Reshaping a minibinder against a bacterial DUF5615 protein

Our target is a bacterial DUF5615 domain-containing protein, or possibly one domain of it, with this sequence: MKFILDANIPYSAKELFKRPYEVVHVRDVGLTHAGDEEIIVYSLRERAIVITRDMDFANIILHPIESHAGAVVLRFPSFFTAKQIKKFLARFLLMVDIDLLLNSITIVEPSRYRIRSKQ

We begin from this minibinder of 82 residues: NDDEIDDTFEVEIEKSDRSGLRNLSDKEALKEIAERSQRIFKRGRAAMPGFKSFIVRVRLGNKVYEITFSADSDEPKVERIQ

Predicted structure:
């Protein structure tokens, strides 16, 4: 299972993904300044679940669930530091059945998440 | 202190054909989710000893079930709430 971390995710968050999971940051693949559509193309091509703080990915009108391989949208307070973002992302990964993230939209808050799948 | 963690974690899951629950009866899907959630709760308790409660809400069609795992009980509570 593969993941792509959007630019608004700390680069060091890559270390949260252990084998057999593969992870890239947009910086690793030349997508640092990419718009949503370029990240979505990468997501479909590579079967990579997008991890982002951009709530536009949660909008099923803008980005239908079938338009990407999965999106995890971190709905954390804007004042969170990189350390806090990484801490609460790690907590989410601990508390989720990761197989549910494929072909879905997941909204993550510090102590809760909601998974919405196609159909 | 920003190192404190709430003792409760809440989850909402909608049944889908990609979650491995496709073609399961509601009873079978609920059992599978409860078993997976029990393992996750144990994992969370081991990593975060102050963590006490895990609430999983599962939407199956027009019905919603709530499964509550508690550090104070060996068995989850399952309740239909819609």
């Amino acid at each position: 299972m593969k993941f792509i971390l959007d630019a608004n995710i700390p680069y060091s968050a890559k270390e949260l993904f252990k084998r057999p999971y593969e992870v890239v940051h947009v910086r690793d693949v030349g997508l640092t300044h990419a718009g949503d559509e370029e990240i979505i193309v990468y997501s479909l091509r590579e079967r990579a679940i997008v991890i982002t703080r951009d709530m536009d990915f949660a909008n099923i009108i803008l980005h239908p669930i079938e338009s990407h391989a999965g999106a995890v949208v971190l709905r954390f307070p804007s004042f969170f530091t990189a350390k806090q973002i990484k801490k609460f992302l790690a907590r989410f990964l601990l508390m989720v059945d990761i197989d549910l993230l494929l072909n879905s939209i997941t909204i993550v808050e510090p102590s809760r998440y909601r998974i919405r799948s196609k159909q | 202190n920003d190192d404190e963690i709430d003792d409760t974690f809440e989850v909402e899951i909608e049944k889908s054909d990609r979650s491995g629950l496709r073609n399961l009866s509601d009873k079978e899907a609920l059992k599978e989710i409860a078993e997976r959630s029990q393992r996750i709760f144990k994992r969370g308790r081991a990593a975060m000893p102050g963590f006490k409660s895990f609430i999983v809400r599962v939407r199956l069609g027009n019905k919603v079930y709530e499964i509550t795992f508690s550090a104070d009980s060996d068995e989850p509570k399952v309740e239909r709430i819609q």

Every structure and outcome here is a computer prediction, and none has been tested in the laboratory.

The site has two neighboring parts. One is a target strand running from R112 to S117, which pairs with the binder's first strand through the backbones of binder E10 and E12. The other is a helical stretch carrying target R91, L94 and M95, followed by V96 and D97 in a loop. Binder F9, I40, M48, F51 and F54 gather around target M95, while binder R36 forms a salt bridge with target D97. We compare each variant with the best design so far, which we call the parent sequence.

We start with I5->E, in the binder's opening loop, where the isoleucine rests against target R91. Predicted affinity stays about level, and the parent sequence stands. Glutamate could in principle pair with that arginine, but it finds no lasting partner, and binder R18 also leaves target N103. Apparently neither lost contact contributes much.

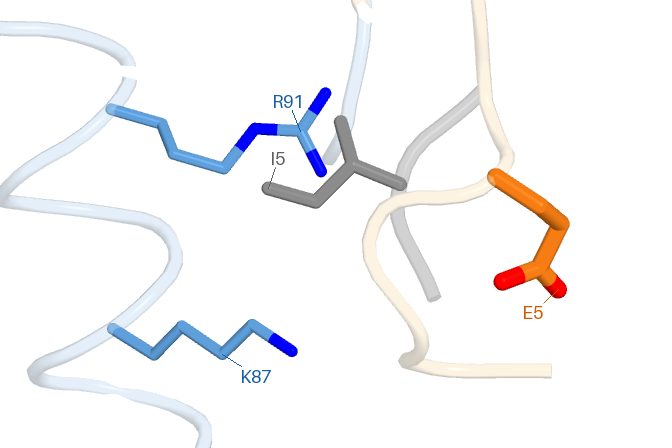
The binder's I5->E near target K87 and R91, with the old side chain in gray, the new one in orange and target residues in blue. Only one of the repeated predictions is pictured each time, with dashes for its possible hydrogen bonds; only those that persist from model to model count as bonds in the text.

Next is R18->K. This binder loop arginine lies against target N103 and close to the like charge of target K118. There is no real change in predicted affinity, so we keep arginine. Lysine preserves the positive charge but makes no stable contact, perhaps giving up a little packing and a little repulsion together.

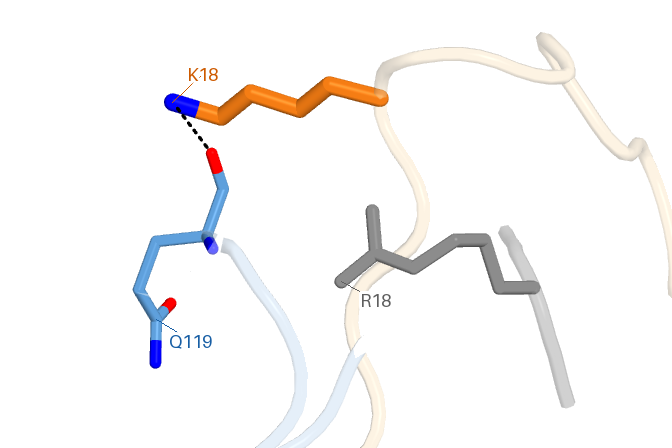
R18->K near target Q119, with the old binder superimposed on the new pose.

Now consider E10->L together with M48->G. Binder E10 makes backbone hydrogen bonds with target S111 and Y113, and binder M48 reaches from a loop to target R91, L94 and M95. Predicted affinity falls sharply, and the pair is dropped. L10 keeps the backbone bonds and adds packing against target R112, whereas G48 loses touch with the target. The likelier cause is glycine, which leaves a space over the target helix and may loosen the loop, though the two substitutions are not separated here.

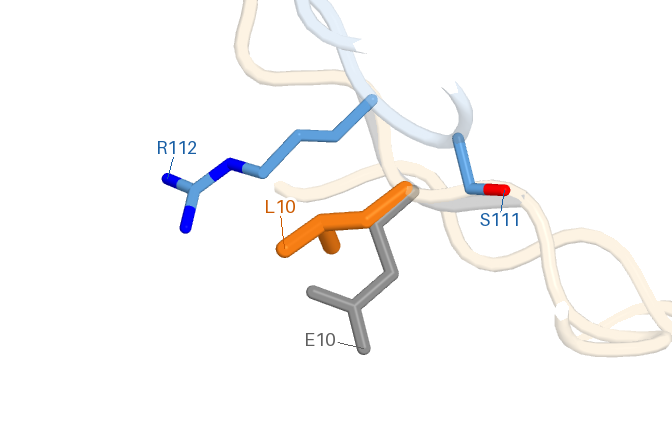
E10->L beside target S111 and R112.

Another variant combines R43->M and F51->Q. From the binder's first helix, R43 hydrogen bonds to the backbone of target L94 and V96 and leans on L94, while binder F51 touches target M95. The result is a large fall in predicted affinity, so neither is kept. The binder can no longer be placed reliably, which leaves no new contacts to read. Methionine cannot supply arginine's hydrogen bonds, and glutamine brings a polar group into an oily cluster, so either or both could be responsible.

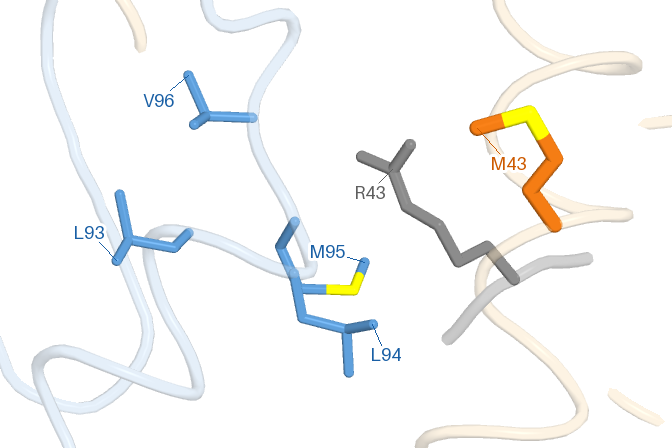
R43->M near target L93, L94, M95 and V96, with the variant superimposed on the earlier design's pose.

Then come I5->Q and E14->W. Binder I5 lies on target R91, and E14, in the binder's first strand, only grazes target I115, R116 and S117. Predicted affinity hardly moves, and the parent sequence stays. W14 packs against target R116 and makes a backbone hydrogen bond with I115, while Q5 just brushes R91. Meanwhile binder E12 loses its salt bridge to target R112, and binder R18 leaves target N103, so gains and losses may cancel.

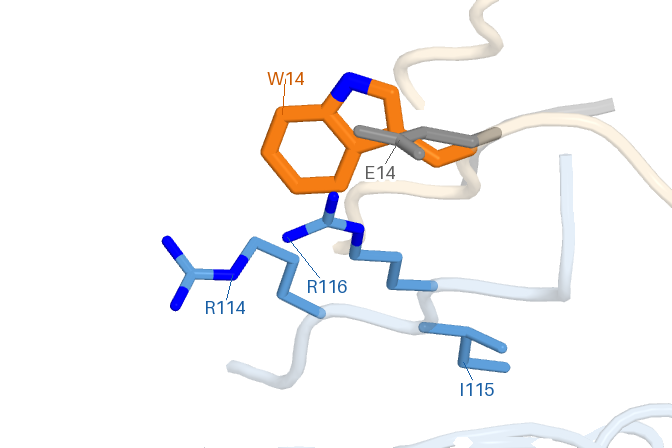
E14->W alongside target R114, I115 and R116.

Staying on that strand, we try V11->A, where the valine sits against target Y113. Predicted affinity rises, and this variant becomes the parent sequence. Alanine still touches Y113, and the other difference is that binder R18 leaves target N103, so the contacts do not explain the gain. One possibility is that a smaller side chain lets the strands settle more comfortably beside the bulky tyrosine.

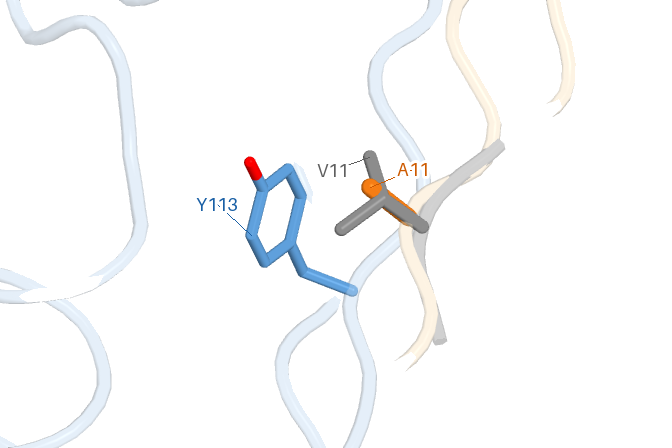
V11->A next to target Y113.

With A11 in place, take E10->T and I40->L. Binder E10 pairs through its backbone with target S111 and Y113, and I40, on the binder's first helix, contacts target M95, V96 and D97. The pair leaves predicted affinity much as it was and is not adopted. Threonine keeps the strand pairing, and leucine holds M95 and V96 but not D97. Binder R43 shifts a hydrogen bond from the backbone of target V96 to that of L93, which looks like an even exchange.

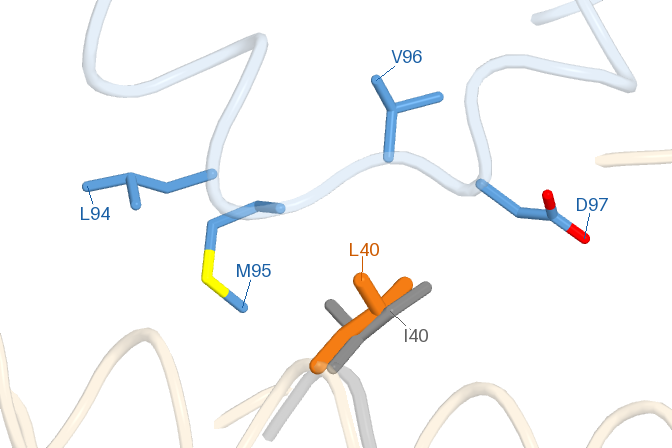
I40->L facing target L94, M95, V96 and D97.

Back in the opening loop, I5->L replaces the isoleucine that meets target R91. Predicted affinity is essentially unchanged, and isoleucine stays. Leucine is similarly hydrophobic yet makes no persistent contact, again suggesting that this bit of packing is dispensable.

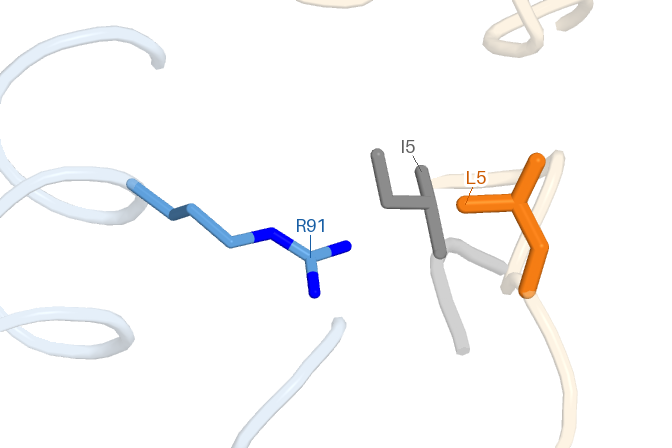
I5->L near target R91.

Two binder loop aspartates change in D2->L with D17->N. In the parent sequence, D2 only skims target Q84 and K87, and D17 has no regular partner. We see about the same predicted affinity and keep both aspartates. L2 finds target F79, while N17 remains unengaged. A hydrophobic contact so near the end of the chain may be too mobile to add much.

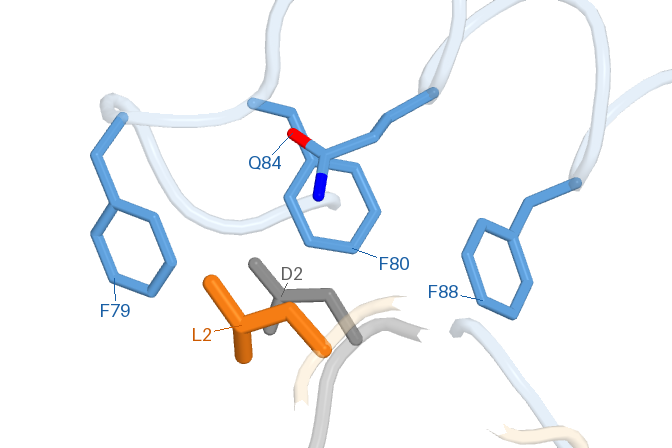
D2->L with target F79, F80, Q84 and F88.

Now we pair R18->Y with F51->L. Binder R18 at this point has no settled contact with the target, and binder F51 lies against target M95. Here predicted affinity rises, and both substitutions enter the parent sequence. Y18 packs against target L100, and L51 maintains the contact with M95.

The neighbors rearrange too. Binder I13 moves from target L100 to I115, and binder D17 now touches I115 and hydrogen bonds to target S117, while binder E14 gives up a backbone bond to I115 and its packing on target R116. Tyrosine may anchor its loop on a hydrophobic spot, although this variant alone cannot assign the credit.

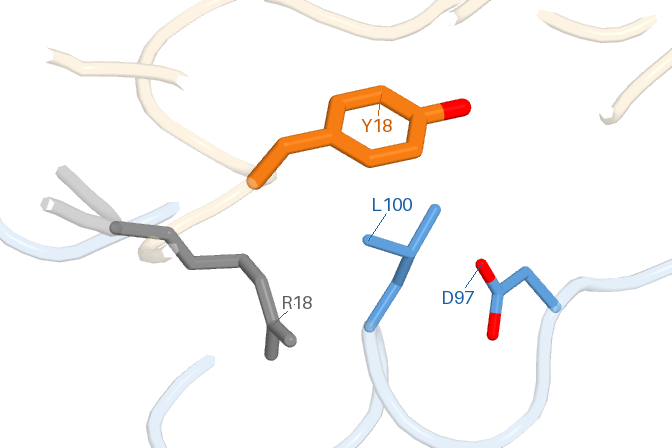
R18->Y near target D97 and L100, with the old binder superimposed on the new pose.

On this new background we test I40->L alone, with the isoleucine touching target M95 and D97. Predicted affinity holds steady, so I40 remains. Leucine keeps M95 and trades D97 for V96, and binder R43 gains a hydrogen bond to the backbone of target L93. Either branched hydrophobic side chain seems to cover this patch adequately.

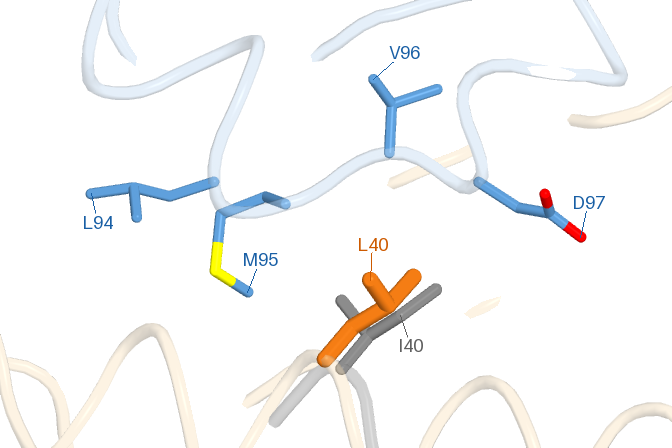
I40->L beside target L94, M95, V96 and D97.

We also revisit I5->L, now that binder I5 contacts target F88 as well as R91. No clear shift in predicted affinity follows, and the substitution is set aside. Leucine does not stay on the target, and the salt bridge between binder R36 and target D97 disappears. Neither interaction appears decisive.

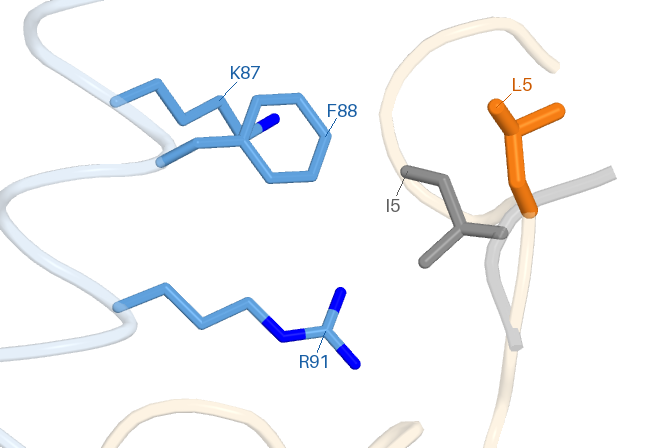
I5->L with target K87, F88 and R91.

What about D17->N by itself? The binder aspartate now rests on target I115 and hydrogen bonds to S117. Predicted affinity is about equal to that of the parent sequence, which we retain. Asparagine makes the same contacts, so they probably do not need a negative charge. Binder R36 again loses its salt bridge to target D97.

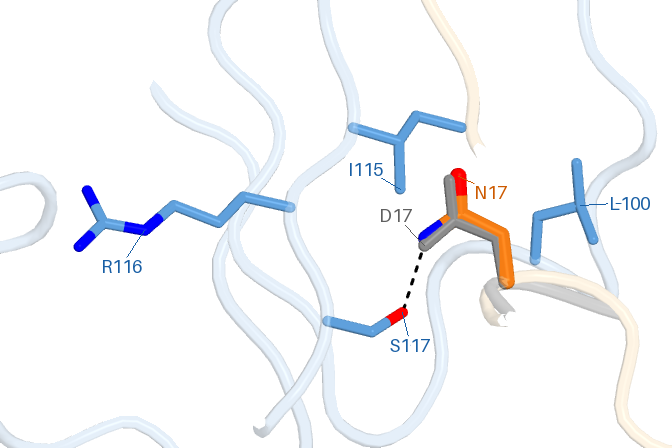
D17->N among target L100, I115, R116 and S117.

With L51->F we restore the original binder residue where leucine touches target M95. Predicted affinity neither rises nor falls appreciably, and L51 stays. Phenylalanine also packs against M95, and the backbone of binder T8 gains a hydrogen bond to target R91. This variant separates the earlier pair: because the improvement survives with F51 restored, R18->Y is its likely source.

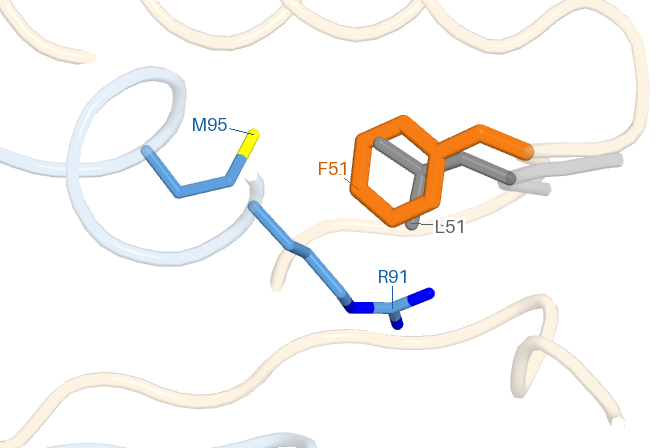
L51->F near target R91 and M95.

Turn to F9->M in the binder's first strand. The phenylalanine spans both parts of the site, touching target M95, S111, R112 and Y113. The variant has much the same predicted affinity and is not carried forward. Methionine keeps those partners and adds target R91. The backbone of binder T8 also bonds to R91, and binder E10 packs against target R112. A flexible hydrophobic chain seems able to replace the ring, with no evident benefit from the extra contacts.

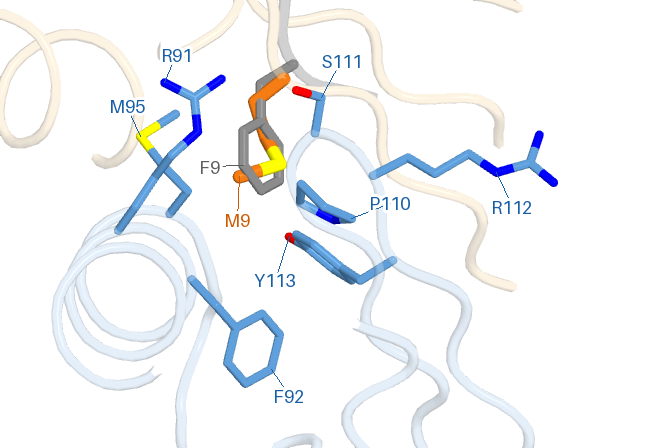
F9->M among target R91, F92, M95, P110, S111, R112 and Y113.

One position along is E10->T, this time alone, at a residue whose backbone bonds to target S111 and Y113. Predicted affinity remains level, and glutamate is kept. Threonine preserves the same bonds, as we might expect when the interaction belongs to the main chain.

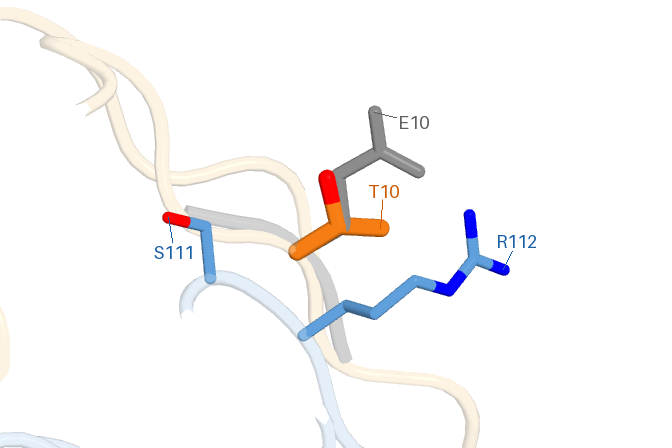
E10->T beside target S111 and R112.

In M48->R, we replace the binder methionine that covers target R91, L94 and M95. This makes little difference to predicted affinity, and the parent sequence is unchanged. Arginine packs against R91 despite their like charges, but no longer contacts L94 or M95. The contacts do not readily explain that tolerance. Perhaps a long side chain supports the loop in a way that glycine cannot, bearing in mind that glycine was only tried alongside E10->L.

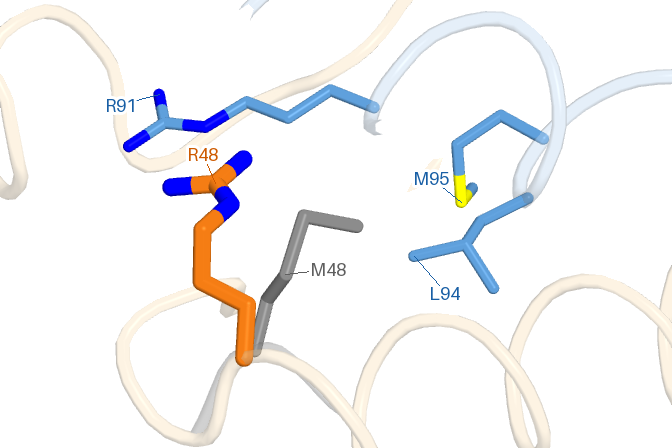
M48->R facing target R91, L94 and M95.

Now take E12->Q. Binder E12 forms a salt bridge with target R112, lies against R114, and makes backbone hydrogen bonds with Y113 and I115. Predicted affinity shows no meaningful change, so E12 stays. Glutamine keeps the backbone bonds and the packing but loses the salt bridge, and the one between binder R36 and target D97 goes too. Strand pairing seems to matter more here than charge pairing.

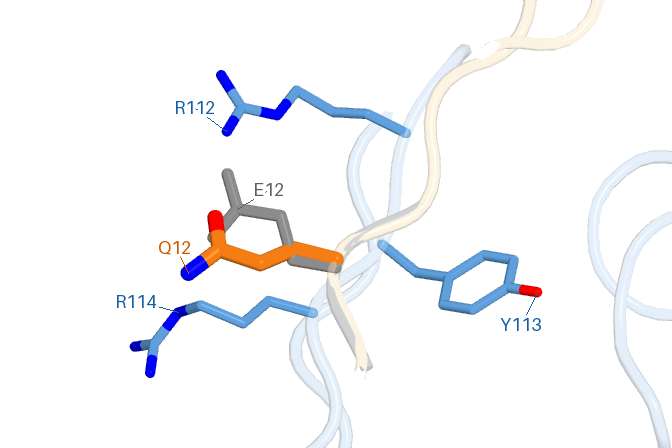
E12->Q alongside target R112, Y113 and R114.

The best design overall carries V11->A, R18->Y and F51->L. Its predicted affinity is far above that of the starting design, and its interface is modelled with confidence.

Its sequence is: NDDEIDDTFEAEIEKSDYSGLRNLSDKEALKEIAERSQRIFKRGRAAMPGLKSFIVRVRLGNKVYEITFSADSDEPKVERIQ

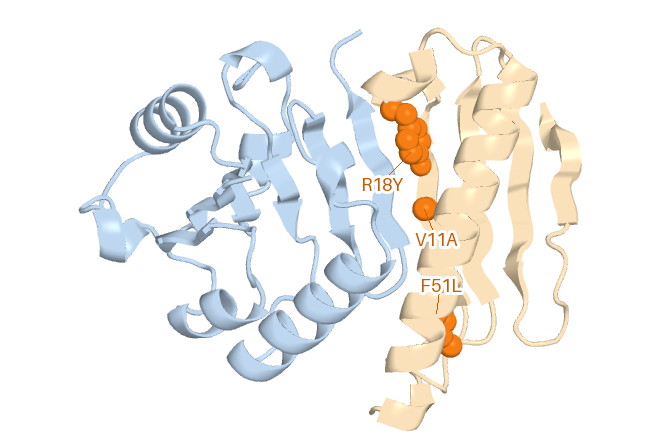
The whole final complex, with the target in pale blue, the binder in pale orange and the side chains that differ from the start as orange spheres.

So what does this target want from a binder? The predictions favor a strand whose backbone, at binder positions 10 and 12, pairs with target S111, Y113 and I115. Those side chains need no charge, since threonine serves at 10 and glutamine at 12. Between them, facing target Y113, the small alanine is preferred to valine. In the following loop, the predictions favor tyrosine at binder position 18 against target L100, with aspartate or asparagine at 17 to hydrogen bond to target S117.

Around target M95, they favor keeping a hydrophobic cover, with some freedom of shape: phenylalanine or methionine at binder position 9, isoleucine or leucine at 40, and leucine or phenylalanine at 51. Binder position 48 accepts a long side chain, either methionine or arginine, and arginine is the safer choice at 43, where it bonds to the target backbone at the end of the helix.

Changes at binder positions 2 and 5 bring no predicted gain, and the salt bridges to target D97 and R112 appear optional. What the predictions warn against is glycine at binder position 48 combined with leucine at 10, and methionine at 43 combined with glutamine at 51, both of which disturb the side chains surrounding target L94 and M95.